# Substitutions in a minibinder against a glyoxalase-family protein

A phenylalanine on a loop, beside a tyrosine and a second phenylalanine on strands, was the most distinctive residue of this binding site. The target was a glyoxalase/fosfomycin resistance/dioxygenase domain-containing protein from Actinomycetes, and the binder was a 67-residue miniprotein. All structures and outcomes here were computed, and none was measured at the bench.

Target sequence, possibly a single domain: MQIHPIMYVRDQYAERDFYRLFGFQDAYEGDEFPGFLAVRCGEAIIGLQAASAMQPAYASGLRWQFALTTAQELDEVIATCNRHTLTHRIVTEEGGTRFRTQLVAVESPSGIEVWFEGPNEI

Starting binder: MSRAERRVAELLRKVDRAGSLDEAVALMKQIPDTVAGESPEVRHATARQLQQMLLSALAKGGSVVRN

Predicted complex (target, then binder):
């Protein structure tokens, strides 16, 4: 069984352009599925559907968390946020003596938080 | 099983056997016409199923970007 998340958003193009800043590539754009886009980063694929009365825009409580491989990738996320004046914050997480990482939480155009998790520093 | 249901099942088997992502998407595009005479609930459920199938096909690799 595989998961294929679909976000119902007011502006799927704004949301797509946001993910493009962080290295996502277009996976689907065409006329076969009206109002629908998809973006890809590695194996992660997210559907972006224009909201309607039948399928209203996403309510609060959703968070994406993407695990980064290198500290350089996290630095690049911070630089992108600063370059584009994106609302963001830096958070440090610790799990006892075995785990410490930094995360960057960024607000997307649809109002959800997107978290980029750096590698374990220990 | 209704005639529309049998035709949708046949198209879905062709999607599963499609040799390319473009062929799969073209076959998926035929399914809304097949259920056009069905209830709003059936049409909506079919559209959701097709979106899931598109995402599953994209997860196998490739992309469909037309602009």
């Amino acid at each position: 069984m595989q998961i294929h998340p679909i976000m119902y958003v007011r502006d799927q193009y704004a949301e797509r352009d946001f993910y493009r800043l962080f290295g996502f590539q277009d996976a689907y754009e065409g006329d076969e599925f009206p109002g629908f886009l998809a973006v890809r980063c590695g194996e992660a694929i997210i559907g972006l559907q224009a909201a309607s009365a039948m399928q209203p825009a996403y309510a609060s409580g959703l968070r994406w968390q993407f695990a980064l491989t290198t500290a350089q990738e996290l630095d690049e996320v911070i630089a992108t946020c600063n370059r584009h004046t994106l609302t963001h914050r830096i958070v440090t997480e610790e799990g006892g003596t075995r785990f410490r990482t930094q995360l960057v939480a960024v607000e997307s155009p649809s109002g959800i938080e997107v978290w980029f998790e750096g590698p374990n520093e220990i | 099983m209704s005639r529309a249901e049998r035709r949708v099942a046949e198209l879905l088997r062709k999607v599963d056997r499609a040799g390319s992502l473009d062929e799969a998407v073209a076959l998926m595009k035929q399914i809304p016409d097949t259920v056009a005479g069905e209830s709003p609930e059936v049409r909506h459920a079919t559209a959701r199923q097709l979106q899931q199938m598109l995402l599953s096909a994209l997860a196998k690799g490739g992309s469909v970007v037309r602009n």

The binder's second helix lay against the target loop bearing Glu32 and Phe33. Its third helix crossed the target's aromatic cluster of Tyr28, Phe33 and Phe36, and its tail formed backbone hydrogen bonds with target Ala27 and Glu29. Every substitution was made in the binder, and each variant was built from and compared with the current lead, initially the starting design.

1. The first variant put tryptophan in place of Leu54, a third-helix residue that rested against target Tyr28, Phe33 and Phe36. Predicted affinity decreased. The binder could not be placed reliably, so the new contacts were unknown, but the large indole may have been too bulky for the cluster.

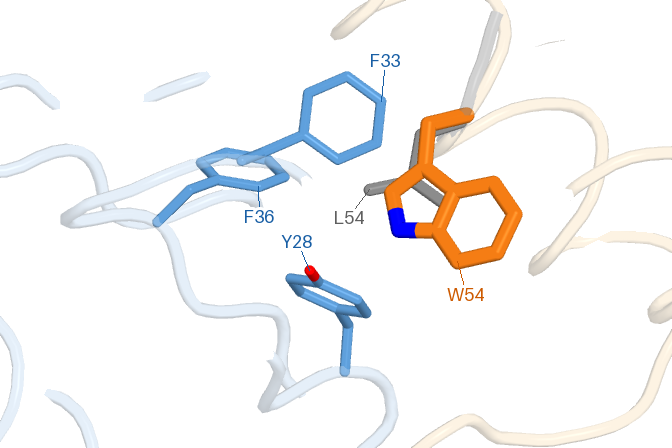
Tryptophan in place of Leu54 near target Tyr28, Phe33 and Phe36, with the old side chain gray, the new one orange and target residues blue. Here and below, any dashes link polar atoms that lie close in one sampled model; the discussion ignores those that don't recur across predictions.

2. Arginine went in place of Val65, a tail residue touching target Asp26. The result was a predicted loss, with no dependable model of the complex. Although arginine can pair with aspartate, the branched valine may have better supported the extended backbone of the tail.

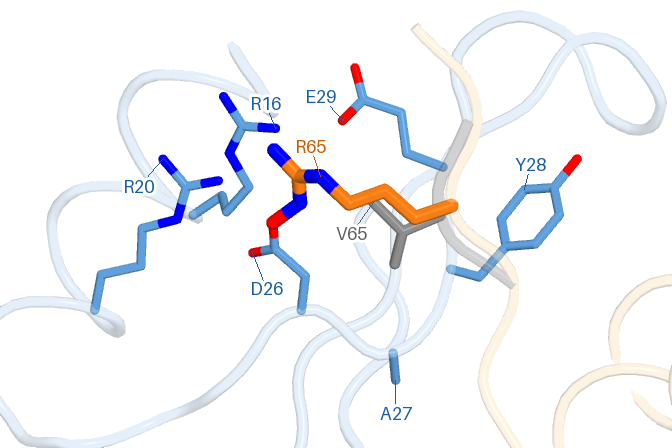
Arginine in place of Val65, with target Arg16, Arg20 and Asp26 through Glu29.

3. Alanine in place of Leu54, at the aromatic cluster, came with arginine in place of Asn67, which hydrogen-bonded to target Glu29. This variant underperformed badly in silico, and its position on the target was uncertain. Lost hydrophobic surface was a plausible cause, though the two effects could not be separated.

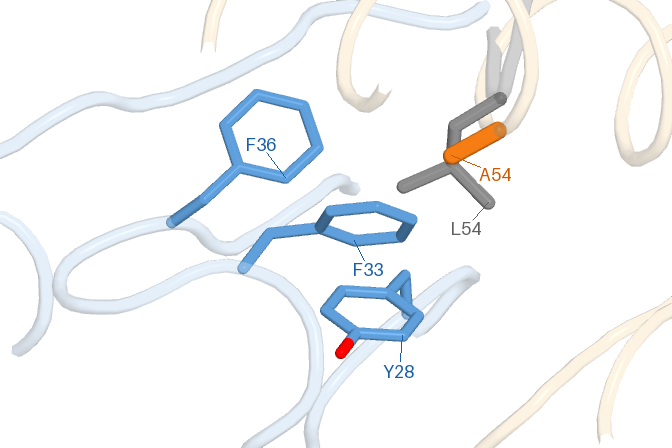
Alanine in place of Leu54, with target Tyr28, Phe33 and Phe36.

4. Valine in place of Leu58 was paired with histidine in place of Val64. The third-helix leucine had touched target Ala27 and made a backbone hydrogen bond to target Arg40, while the tail valine had paired with the target's backbone and leaned on its Tyr28. Together they were expected to hurt. No trustworthy arrangement emerged, but either might have loosened the packing around the tail.

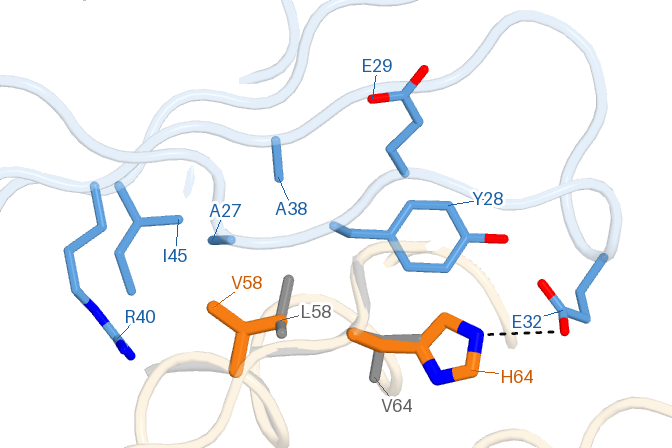
Valine in place of Leu58 and histidine in place of Val64, near target Ala27, Tyr28, Glu29 and Arg40.

5. Tyrosine was tried in place of Arg66, a tail residue that bonded to the backbone of target Glu29 and formed a salt bridge with target Glu32. Predicted affinity fell, and the binding geometry was left unresolved. Removing a positive charge beside this acidic loop was the likely cost.

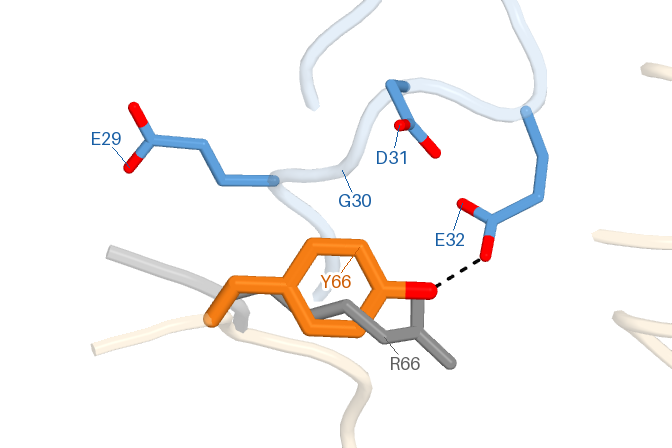
Tyrosine in place of Arg66, beside target Glu29 through Glu32.

6. The tail received leucine in place of Ser63, which touched target Ala27, and arginine in place of Asn67, the partner of target Glu29. The pair underperformed in silico. Without a credible model of the complex, the loss could not be traced to either substitution.

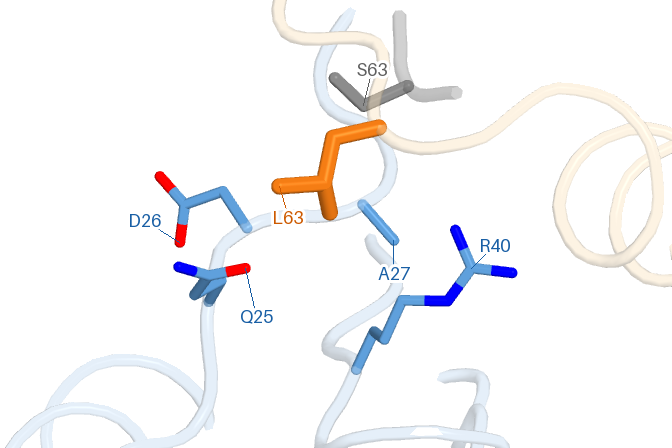
Leucine in place of Ser63, near target Asp26, Ala27 and Arg40.

7. Phenylalanine in place of Leu55 accompanied alanine in place of Ser63. The leucine had reached from the third helix to target His4, Ile6 and Phe36, and the serine had met target Ala27. A predicted loss followed. The interface could not be modelled with confidence, leaving crowding by the ring as only one possible explanation.

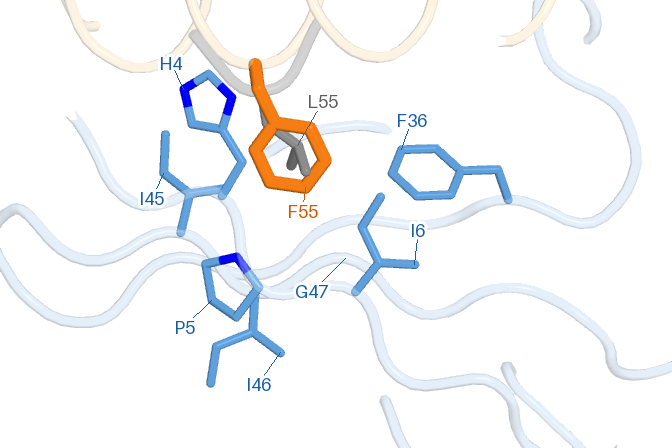
Phenylalanine in place of Leu55, near target His4, Ile6, Phe36 and Ile45.

8. Alanine in place of Leu55 was the sole substitution, shortening the side chain that met target His4, Ile6 and Phe36. It was expected to hurt, and the binder's placement became doubtful. A methyl group probably could not fill the space that leucine had occupied over the target's strands.

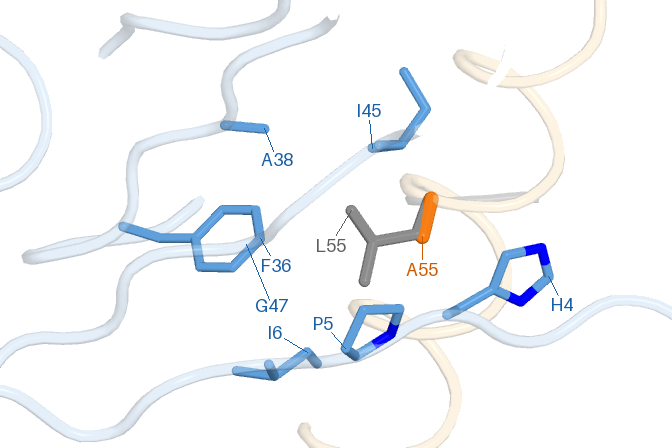
Alanine in place of Leu55, near target His4, Ile6, Phe36 and Gly47.

9. Aspartate went in place of Gly61, a loop residue that only grazed target Arg40. Predicted affinity was essentially unchanged, and the substitution was not kept. The aspartate found no lasting partner on the target, suggesting that a nearby opposite charge was not enough to secure a salt bridge.

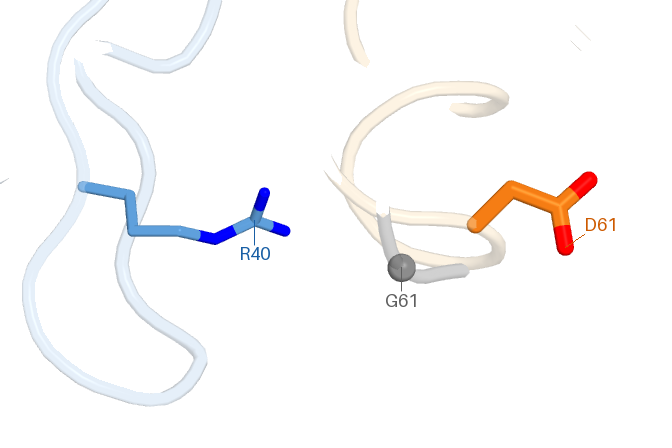
Aspartate in place of Gly61, with target Arg40.

10. Histidine in place of Leu54 was combined with lysine in place of Val64. Both original residues had touched target Tyr28, and the leucine also met target Phe33 and Phe36. Predicted affinity decreased sharply, with no reliable structure to inspect. Polar groups may have suited this aromatic surface poorly, although neither substitution was isolated.

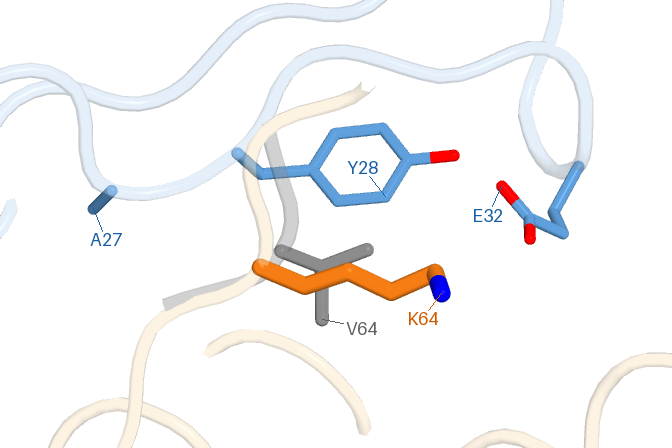
Lysine in place of Val64, with target Ala27, Tyr28 and Glu32.

11. Asparagine was tried in place of Ser63, next to target Ala27. The variant ran about level with the current lead in silico and was set aside. Asparagine kept that contact and hydrogen-bonded to target Arg40, while binder Arg66 reached target Gly30. The new bond perhaps only repaid the cost of displacing water.

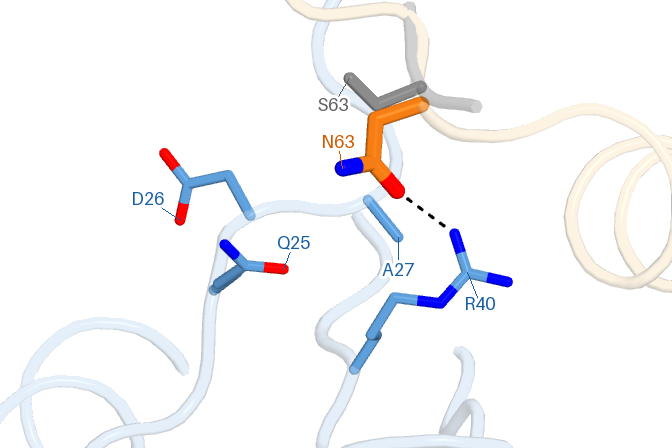
Asparagine in place of Ser63, near target Asp26, Ala27 and Arg40.

12. Phenylalanine in place of Val25, a second-helix residue touching target Glu32, came with valine in place of Leu54 at the aromatic cluster. Predicted affinity held steady, and neither was carried forward. The new ring met target Tyr28, Glu32 and Phe33, while Val54 kept both target phenylalanines but lost the tyrosine. Binder Gln51 also bonded to target Tyr8, and binder Arg66 touched target Gly30. The larger residue may have compensated for the smaller.

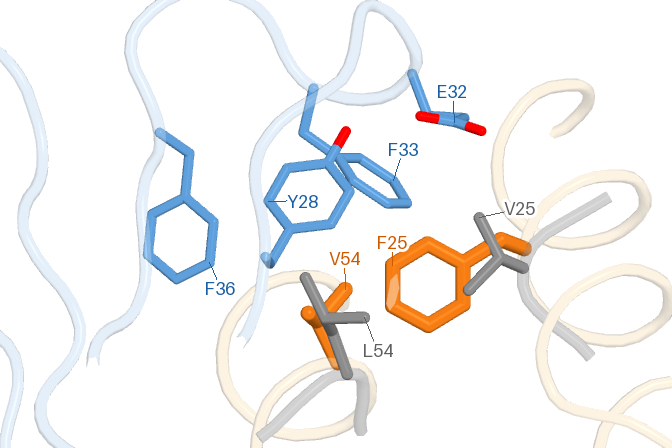
Phenylalanine in place of Val25 and valine in place of Leu54, with target Tyr28, Glu32, Phe33 and Phe36.

13. Threonine in place of Ser63 added a methyl group to the residue touching target Ala27. It made no appreciable predicted difference, so the current lead stood. Like asparagine, threonine retained the contact and bonded to target Arg40, again suggesting that this extra bond was worth little.

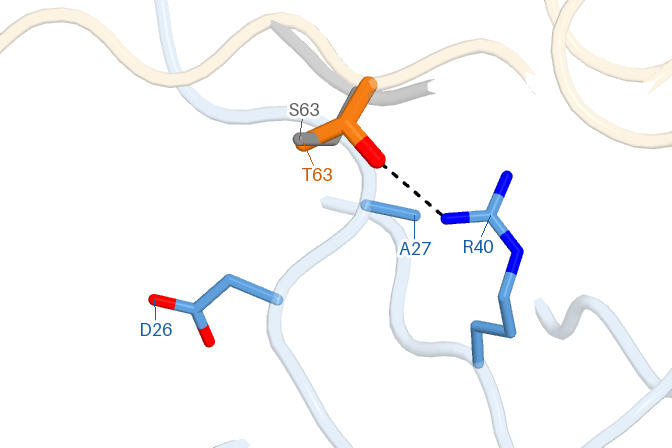
Threonine in place of Ser63, with target Asp26, Ala27 and Arg40.

14. Serine went in place of Leu55, facing target His4, Ile6 and Phe36. The variant underperformed in silico and gave no well-defined complex. As with alanine, the side chain was probably too short, and its hydroxyl may have been unwelcome on a largely nonpolar patch.

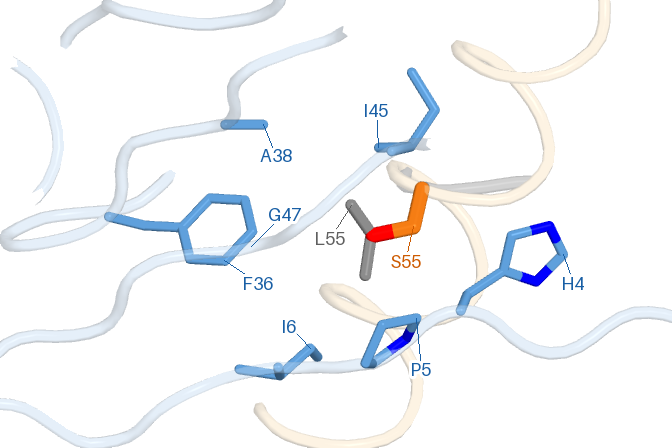
Serine in place of Leu55, near target His4, Ile6, Phe36 and Gly47.

15. Threonine was tried in place of Ala47, a third-helix residue with no consistent target contact. The predicted gain was large, and this variant became the current lead. Thr47 touched target Phe33, as did binder Ile31, while target Glu32 gained a contact with binder Met28 and a salt bridge with binder Lys29. The branched side chain may have filled a gap and helped seat the target loop against both helices.

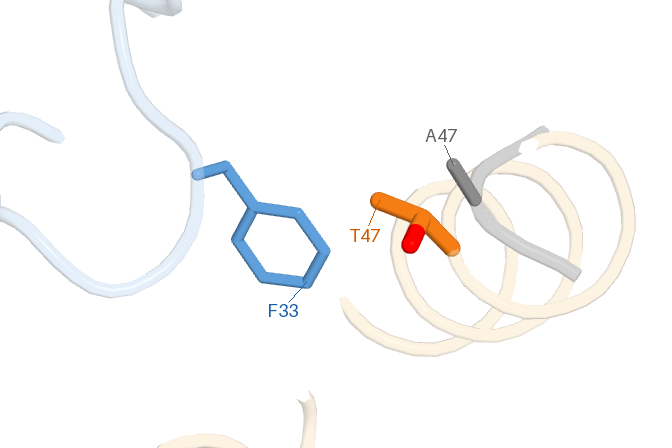
Threonine in place of Ala47, with target Phe33.

16. With Thr47 retained, glutamine went in place of Leu54, which still met target Tyr28, Phe33 and Phe36. Predicted affinity dropped steeply, and the new contacts could not be established. Because glutamine is close to leucine in size, its polar amide was the likely problem.

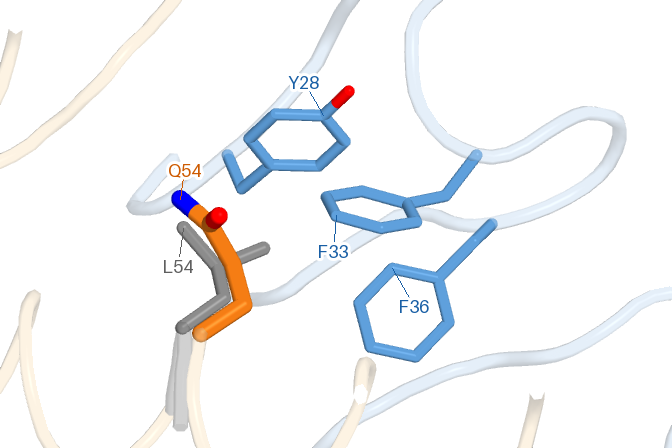
Glutamine in place of Leu54, with target Tyr28, Phe33 and Phe36.

17. Leucine in place of Pro32 was paired with leucine in place of His44. The second-helix proline had lacked a regular target partner, whereas the third-helix histidine had touched target Met54 and Gln55, hydrogen-bonding to the latter. The variant outperformed the current lead in silico and replaced it. Leu32 reached target Phe33, and Leu44 kept both neighbours without the hydrogen bond. The contacts recently gained by binder Met28, Lys29 and Ile31 disappeared. Added hydrophobic packing may have outweighed those losses, though neither leucine could be credited alone.

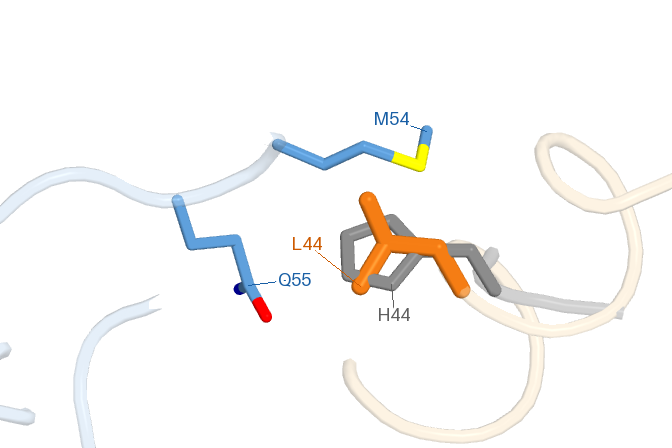
Leucine in place of His44, with target Met54 and Gln55.

18. On that background, phenylalanine went in place of Leu54, against target Tyr28, Phe33 and Phe36. Predicted affinity hardly moved, so leucine stayed. The ring touched the first two but lost target Phe36, and binder Val25 gained a contact with target Phe33. The position apparently tolerated a nonpolar ring smaller than tryptophan's.

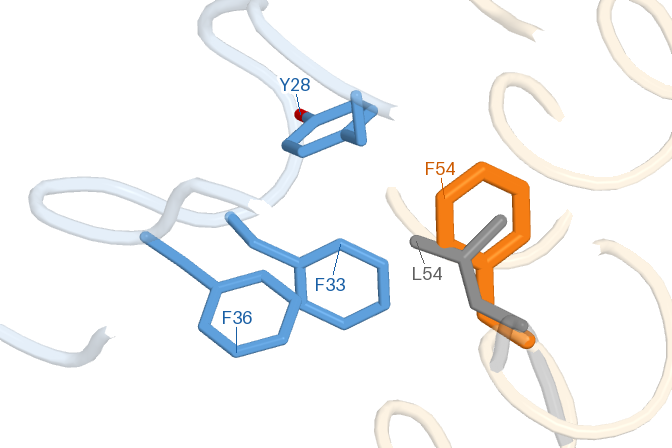
Phenylalanine in place of Leu54, with target Tyr28, Phe33 and Phe36.

19. Phenylalanine was tried alone in place of Leu55, which now touched target His4, Ile6, Phe36 and Gly47. It brought a large predicted loss. The ring kept those neighbours and added target Ile45 and Ile46, but binder Leu44 lost touch with target Met54. The extra bulk may have shifted the helix, giving a poorer fit despite the added contacts.

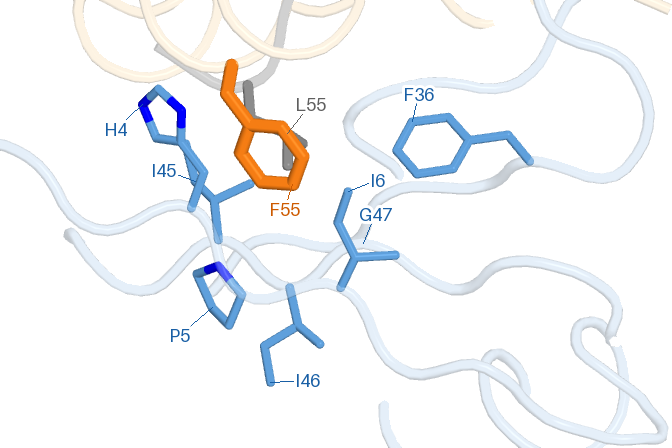
Phenylalanine in place of Leu55, near target His4, Ile6, Phe36 and Ile45 through Gly47.

The best design overall was variant 17, with leucine in place of Pro32, leucine in place of His44 and threonine in place of Ala47. It far outperformed the starting design in silico, and its interface was modelled with confidence.

Final binder: MSRAERRVAELLRKVDRAGSLDEAVALMKQILDTVAGESPEVRLATTRQLQQMLLSALAKGGSVVRN

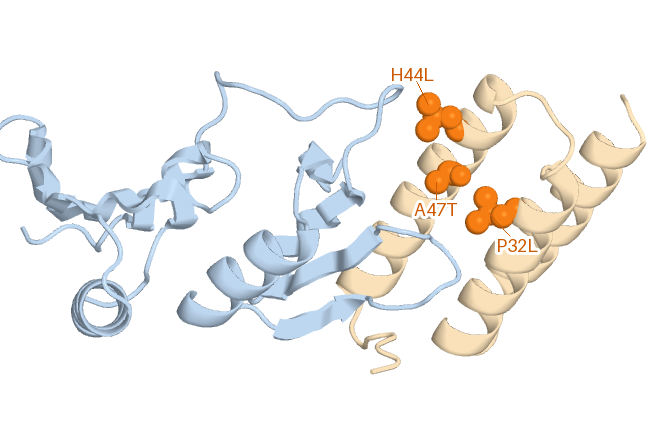
The final complex, with the target pale blue, the binder pale orange and the side chains that differ from the start as orange spheres.

The predictions favored a well-fitted nonpolar face on the binder's third helix. Position 54 suited leucine or phenylalanine against the target's aromatic cluster, and valine was tolerated alongside binder Phe25. Position 55 was stricter, with leucine preferred over alanine, serine and phenylalanine. The clearest predicted gain came from threonine at 47, although its contact with target Phe33 was not evident in the final model. Leucines at 32 and 44, facing target Phe33 and Met54 respectively, were expected to help further as a pair.

In the tail, the predictions favored keeping the backbone pairing, valine at 65 and arginine at 66 beside the target's acidic loop, while extra hydrogen bonds from position 63 offered no evident benefit. They argued against tryptophan or polar side chains at 54, against shrinking or enlarging Leu55, and against judging a substitution by its new contacts alone.